# Fitting a helical binder to an arginine-rich surface

How does a small protein grip a surface made of long, charged side chains and exposed loops? Charges and backbone groups are comfortable in water, so a binder that covers them has to offer something in return. That was the problem posed by this site on a TIGR04222 domain-containing membrane protein from Actinomadura.

The target sequence: MGEHGPYEIAFLTGGAVRVAQTALVALHEGRQVRVSRGTHRVQAVNREADDPVQAALLARVPGTGVLLGDLLRETAESEEVRAIADALKEAGLVRGGLRGALRPTRTGRAARDRAVEDVPADAPGRCAALGPDGVEDARLREILLTKDPKPLKLDQGRRRGHHDLESSNLSDTQYGP

The starting minibinder, 69 residues long: SEEEAFLRAVEDLIRLMEEYVNASEGEKEARKIRFFNKLNDYTDAVEGFPNADDDFKVFQALASIVDQL

The two are predicted to dock like this:
């Protein structure tokens, strides 16, 4: 087996969310996205994607932007990330997945351990192998390690009908380590 | 001053928020995008200031309000 790509390494070390983080780091390096330290929002600058996972991430960034934690979670749930997991299952690197989490096999753990011992030099590869702590850009590392801000609770006038713009669902979400 | 620049940014964002609220149905999305583009620019402009964390809280609040309108 040849060397594994960054998304395969990312999935083996940190699962679907790590794959999304790796794609975000690549897009940020290429200036396809802006990430705000102050608001924790992501905006698309250039919607050209180098691979299907980047395309899936960009497709989830509206013109108004989106909170980073929401973006990473939604990208991790995408078809394109599931395809990474499915390919690893086909290659014998993970198993399970009926309705439970995929787990690395012995071969998968060996690949994961090698990637952590011989960390790639590029920013997406470092994020894949080490997670956000491996990101050398201190500003981006800080952003990835910070949770989304809690939305304001605007529950006066909750009797306006059955619109679905409620902020309370975001307060209990876990995003990072 | 940095404080004056921040207050002008907040004033401008409130005006843009009012424009979004009052926009016709066909213009709402464009006005919302305009608000968030300016929000991002103002947030980046204050990032290096000594009071940036306090300013960020105000910008986060404005973003949250517009997302819920």
């Amino acid at each position: 087996m040849g060397e594994h790509g960054p998304y395969e390494i990312a999935f083996l070390t940190g699962g679907a969310v790590r794959v999304a983080q790796t794609a975000l780091v690549a897009l940020h390096e290429g200036r396809q996205v802006r990430v705000s330290r102050g608001t924790h929002r992501v905006q698309a600058v250039n919607r050209e994607a180098d691979d299907p996972v980047q395309a899936a991430l960009l497709a989830r960034v509206p013109g108004t932007g989106v909170l980073l934690g929401d973006l990473l979670r939604e990208t991790a749930e995408s078809e394109e990330v599931r395809a990474i997991a499915d390919a690893l299952k086909e290659a014998g690197l993970v198993r399970g997945g009926l309705r439970g989490a995929l787990r690395p096999t012995r071969t998968g753990r060996a690949a994961r351990d090698r990637a952590v011992e011989d960390v790639p030099a590029d920013a997406p590869g470092r994020c894949a192998a080490l997670g956000p702590d491996g990101v050398e850009d201190a500003r981006l590392r800080e952003i990835l390690l910070t949770k989304d801000p809690k939305p304001l609770k605007l529950d006066q006038g909750r009797r306006r009908g059955h619109h679905d713009l409620e902020s309370s669902n975001l307060s209990d979400t876990q995003y990072g380590p | 001053s940095e404080e004056e620049a921040f207050l002008r940014a907040v004033e401008d964002l409130i005006r843009l928020m009012e424009e979004y609220v009052n926009a016709s149905e066909g213009e709402k999305e464009a006005r919302k995008i305009r608000f968030f583009n300016k929000l991002n620019d103002y947030t980046d402009a204050v990032e290096g200031f000594p009071n940036a964390d306090d300013d960020f809280k105000v910008f986060q609040a404005l973003a949250s309000i517009v997302d819920q309108l």

The binder's second and third helices faced target arginines R34, R37, R41 and R139, along with loops carrying G38, T64 and L152. Nobody measured binding here; every structure and outcome was a computed prediction. Each trial mutated the working design, the best binder so far, and was compared with it.

## Trial 1: A61->Q and Q68->S

Predicted affinity for the A61->Q, Q68->S variant went down. On helix 3, A61 had rested against target L152, which glutamine only grazed. Q68 had hydrogen-bonded to that leucine's backbone and packed on target L154, whereas serine, probably too short, held neither. Either loss could have mattered, and both mutations were dropped.

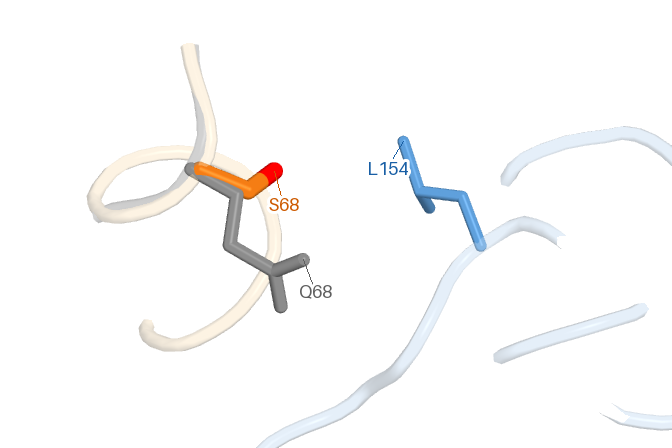
Q68->S near target L154, with the old binder laid onto the new pose, the old side chain gray, the new one orange and target residues blue. Here and below, any dashes link polar atoms that lie close in one sampled model; only those that persist from model to model count as bonds in the text.

## Trial 2: N40->D and D53->E

With N40->D and D53->E, modelled binding rose. On helix 2, D40 kept the asparagine's contacts with target Q43 and added a backbone hydrogen bond with target R34, although binder N37 lost its bond to Q43. On helix 3, D53 had hardly reached target R37, but the longer glutamate formed a salt bridge. Both mutations plausibly suited this positive surface, and both entered the working design.

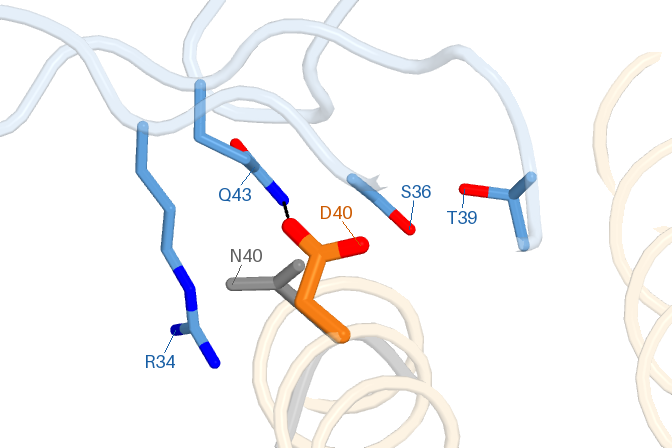
N40->D with target R34, S36, T39 and Q43.

## Trial 3: R34->E, D55->Y and D67->E

The binder with R34->E, D55->Y and D67->E was predicted to outbind the working design. Binder positions 34 and 55 had no lasting target contact before or after, and position 67 bridged to target R41 with either acid. The contacts therefore left the gain unexplained. All three mutations were carried forward.

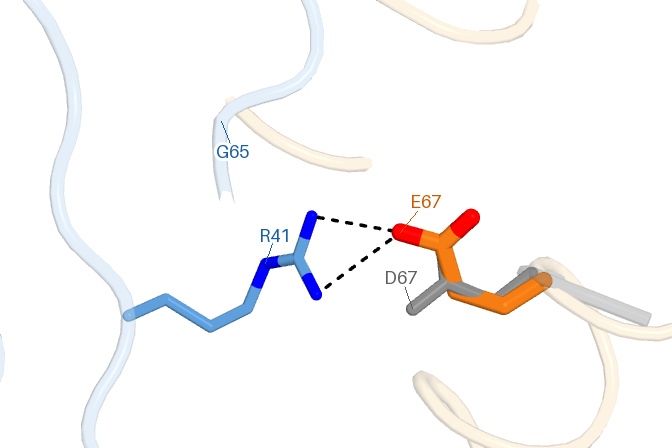
D67->E with target R41 and G65.

## Trial 4: Y42->D

Predicted affinity for the Y42->D variant stayed about the same. Neither residue at this helix 2 position engaged the target, so simply adding negative charge seemed to buy little. The tyrosine stayed.

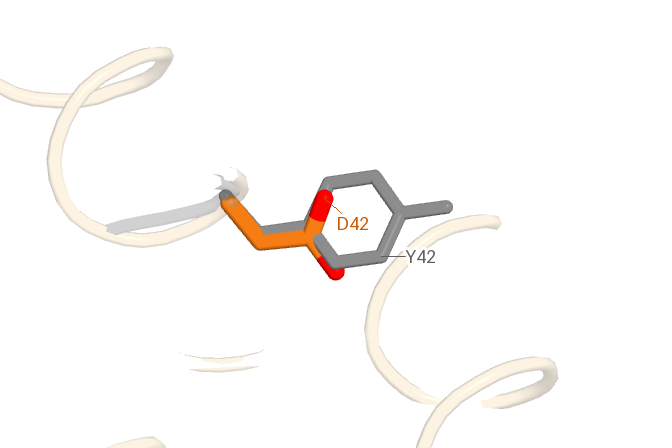
Y42->D, with no target residue near enough to draw.

## Trial 5: E29->V, F36->L and E53->M

For E29->V, F36->L and E53->M, computed binding fell sharply. Valine lost E29's faint touch on target T64, and neutral methionine gave up the salt bridge to target R37. Leucine preserved F36's packing on target R41 and T64 and its backbone hydrogen bond with target Q43. The pose also shifted, rearranging other contacts, so the lost bridge was only one suspect. Nothing was kept.

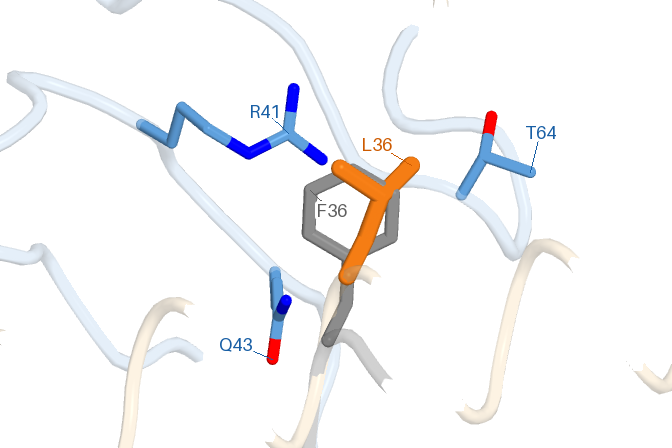
F36->L with target R41, Q43 and T64.

## Trial 6: F36->W

The binder with F36->W was predicted to fall far short of the working design. Tryptophan still packed on target R41 and T64, but the backbone hydrogen bond with target Q43 disappeared. The larger ring may have kept helix 2 from seating properly. Phenylalanine remained.

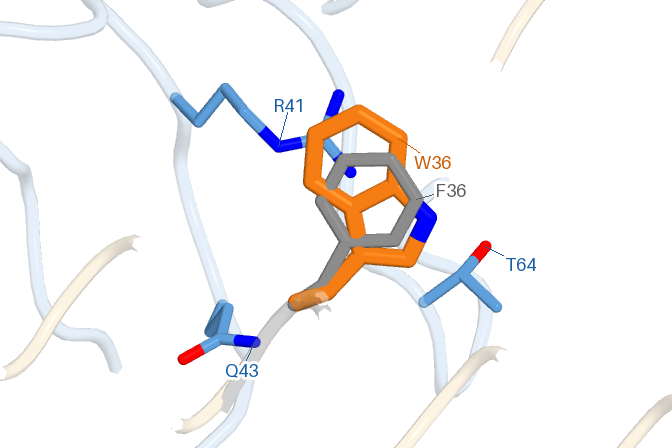
F36->W with target R41, Q43 and T64.

## Trial 7: D40->K, E47->Q and E67->D

Predicted affinity for the D40->K, E47->Q, E67->D variant dropped steeply. Lysine lost D40's hydrogen bonds and put a positive charge beside target R34, while binder D41 and D44 lost their salt bridges to that arginine. Glutamine abandoned E47's contacts with target R37 and R139, although D67 still bridged to target R41. Repulsion and lost charge pairing were the likely costs, and the variant was discarded.

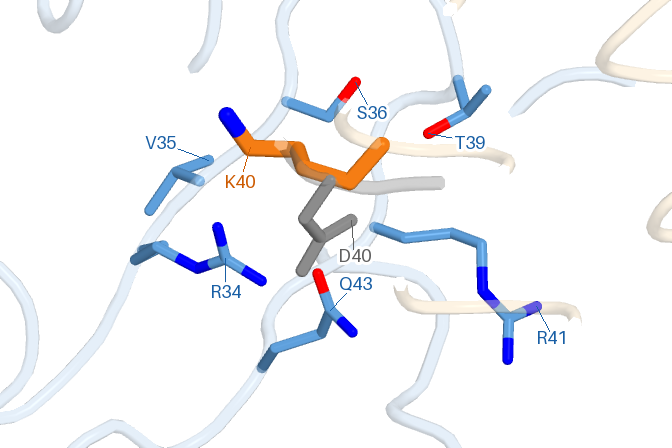
D40->K with target R34, V35, S36, T39, R41 and Q43.

## Trial 8: E29->K and Q68->M

With E29->K and Q68->M, expected binding was much weaker. Lysine no longer brushed target T64. Methionine packed on target L152 and L154 but lacked the amide to bond with the L152 backbone, and binder residues 33, 40 and 64 lost some packing. Greasy contact may have been a poor substitute, though the charge reversal could also have hurt. Neither was retained.

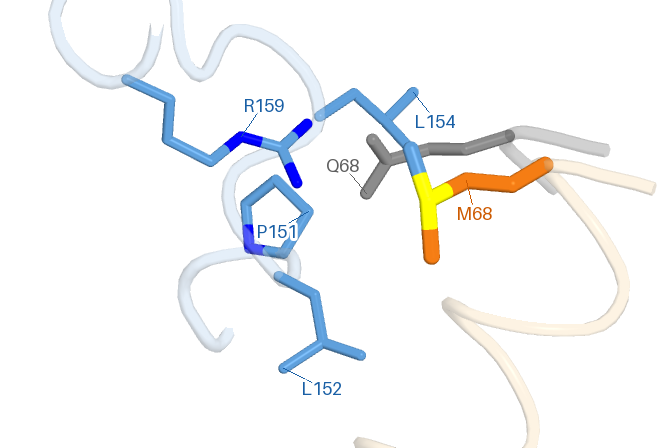
Q68->M with target P151, L152, L154 and R159.

## Trial 9: I33->V, F36->N and F56->M

The binder with I33->V, F36->N and F56->M did far worse than the working design in the prediction. I33 had covered target G63 and T64, F36 target R41 and T64, and F56 target R37 and G38. The variant could not be placed reliably, so its contacts were unknown. Shrinking so much hydrophobic surface perhaps undermined the fit, and the mutations were set aside.

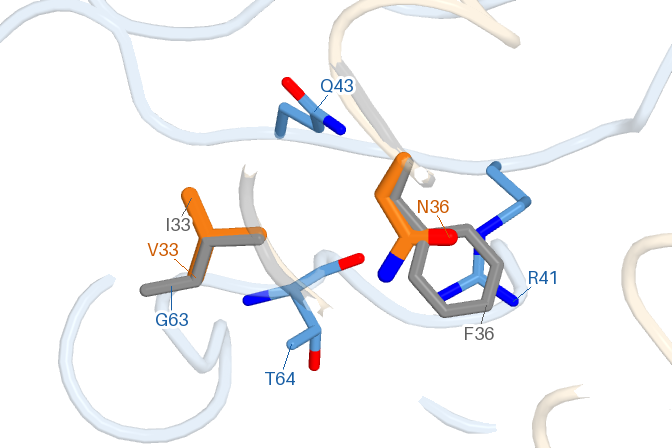
I33->V and F36->N laid onto the earlier design's pose, with target R41, Q43, G63 and T64.

## Trial 10: F56->L and A63->V

Predicted affinity for the F56->L, A63->V variant fell a long way, and again no trustworthy pose emerged. Leucine removed the flat ring that had lain against target R37 and G38, while valine added bulk where A63 had just skimmed target R41. Either might have spoiled the fit; neither was adopted.

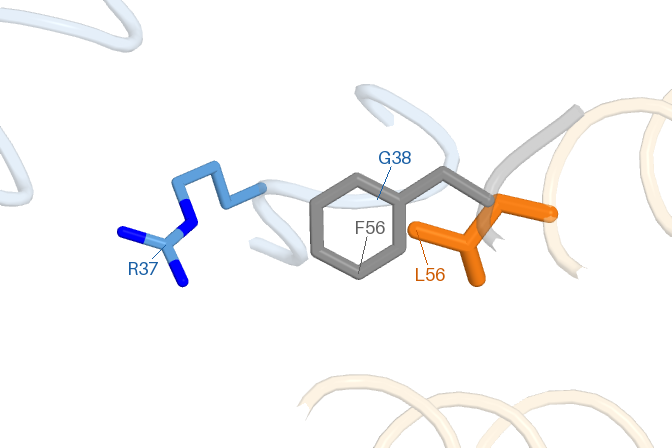
F56->L with target R37 and G38.

## Trial 11: N37->R, E47->D and Q68->K

For N37->R, E47->D and Q68->K, modelled binding went down. Binder position 37 still only grazed target Q43, and lysine preserved Q68's contacts. Aspartate formed salt bridges with target R37 and R139 but lost glutamate's packing on them. That loss, or the extra positive charge near an arginine-rich surface, could have been responsible. The working design stood.

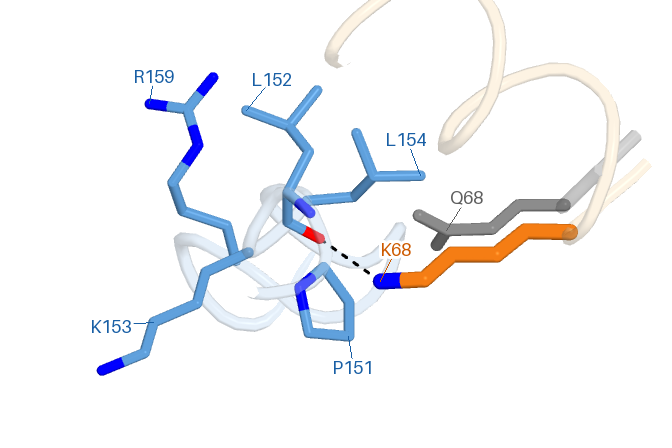
Q68->K with target P151, L152, K153, L154 and R159.

## Trial 12: T43->A

The binder with T43->A was predicted to bind more tightly than the working design. Threonine had packed on target G38 and T39; alanine touched only G38. Nearby, however, binder D40 gained packing on target S36 and a hydrogen bond to T39, and binder D44 bonded to S36. The smaller side chain, which also favors helices, probably let its neighbors settle in. Alanine was kept.

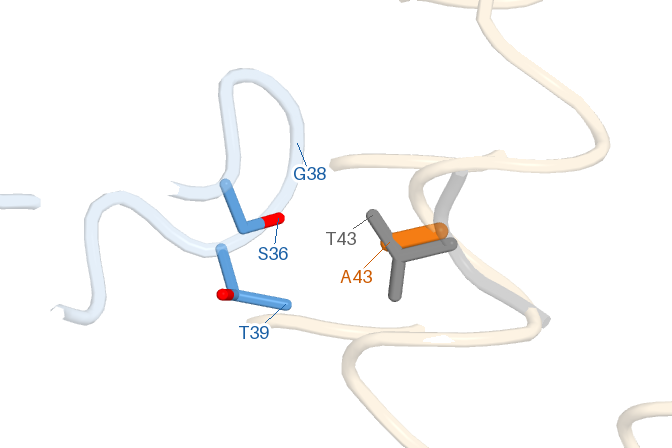
T43->A with target S36, G38 and T39.

## Trial 13: F56->L, Q60->M and E67->Q

Predicted affinity for the F56->L, Q60->M, E67->Q variant was far lower. Leucine touched target G38 but no longer R37. Methionine traded Q60's hydrogen bond to the G38 backbone and packing on target P149 for contact with target T39. Glutamine lost the salt bridge to target R41, which binder D40 picked up, and binder E53 let go of R37. Helix 3 seemed to have loosened, and the variant was rejected.

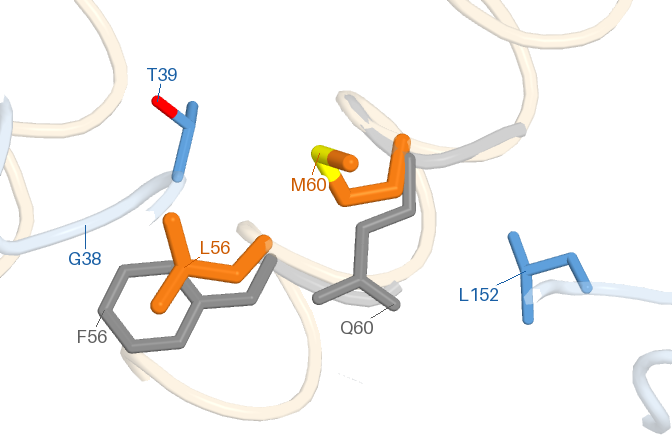
Q60->M and F56->L with target G38, T39 and L152, the old binder laid onto the new pose.

## Trial 14: D44->G, E47->Y and S64->Y

With D44->G, E47->Y and S64->Y, computed binding dropped heavily. Glycine erased D44's salt bridges to target R34 and R139 and its hydrogen bond to target S36. Y47 packed on target R37 and R139 without pairing charges. Y64 still touched target P151 and L152 but lost serine's bond to the L152 backbone, and binder Q68 came away too. The polar losses were the likely cause, and none of these mutations survived.

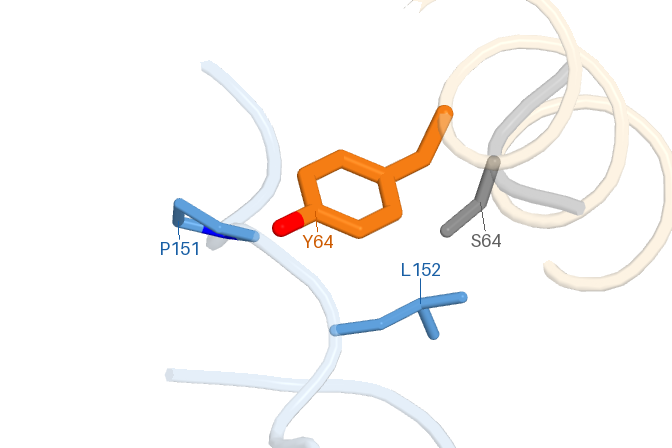
S64->Y with target P151 and L152.

## Trial 15: E47->W

The binder with E47->W underperformed the working design in the model. Tryptophan packed on target R37 and R139 and even reached target I143, but the salt bridges from binder positions 47 and 44 to R139 vanished. Extra surface apparently could not repay the lost charge pairing, so glutamate stayed.

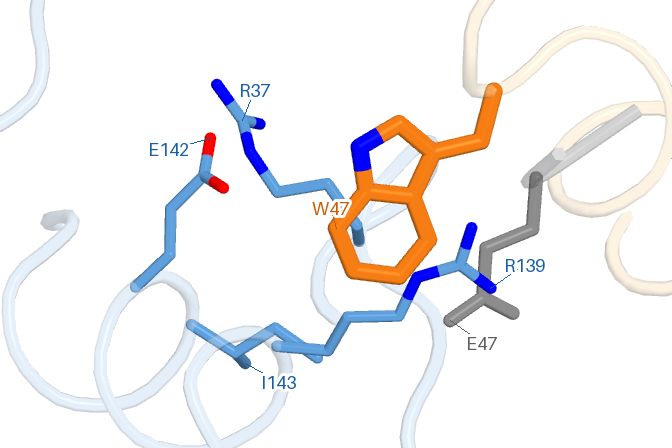
E47->W with target R37, R139, E142 and I143.

## What this target wants

The best design came from trial 12 and carried R34->E, N40->D, T43->A, D53->E, D55->Y and D67->E. It was predicted to bind far better than the start, with a confidently modelled interface.

Its sequence: SEEEAFLRAVEDLIRLMEEYVNASEGEKEARKIEFFNKLDDYADAVEGFPNAEDYFKVFQALASIVEQL

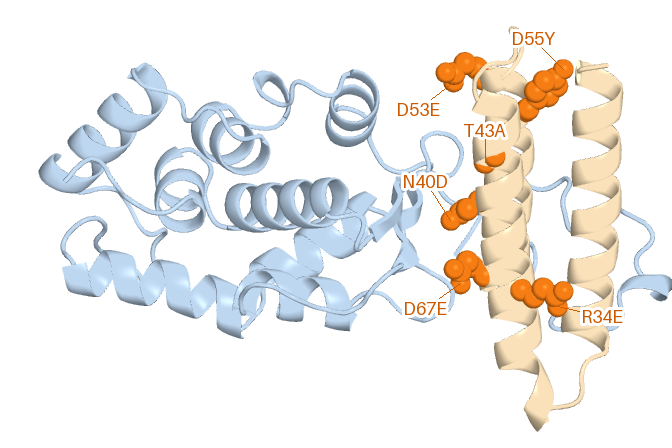
The final complex, with the target pale blue, the binder pale orange and side chains that differ from the start as orange spheres.

The predictions favored acids placed within reach of the target's arginines: binder D41 and D44 for R34, D44 and E47 for R139, E53 for R37, and E67 for R41. Binder D40 added hydrogen bonds to target T39 and Q43, with a small alanine preferred nearby at binder position 43.

They also favored binder I33, F36 and F56 for hydrophobic packing, and Q60, S64 and Q68 for hydrogen bonds to the backbone of the target's loops. Most of these preferences rested on combined mutations; the clearest evidence concerned binder positions 36, 43 and 47, each tested alone.

The predictions argued against tryptophan at binder position 36 or 47 and, less directly, against positive charge beside the arginines, replacing the phenylalanines with smaller residues, and trading a well-placed polar group for hydrophobic bulk.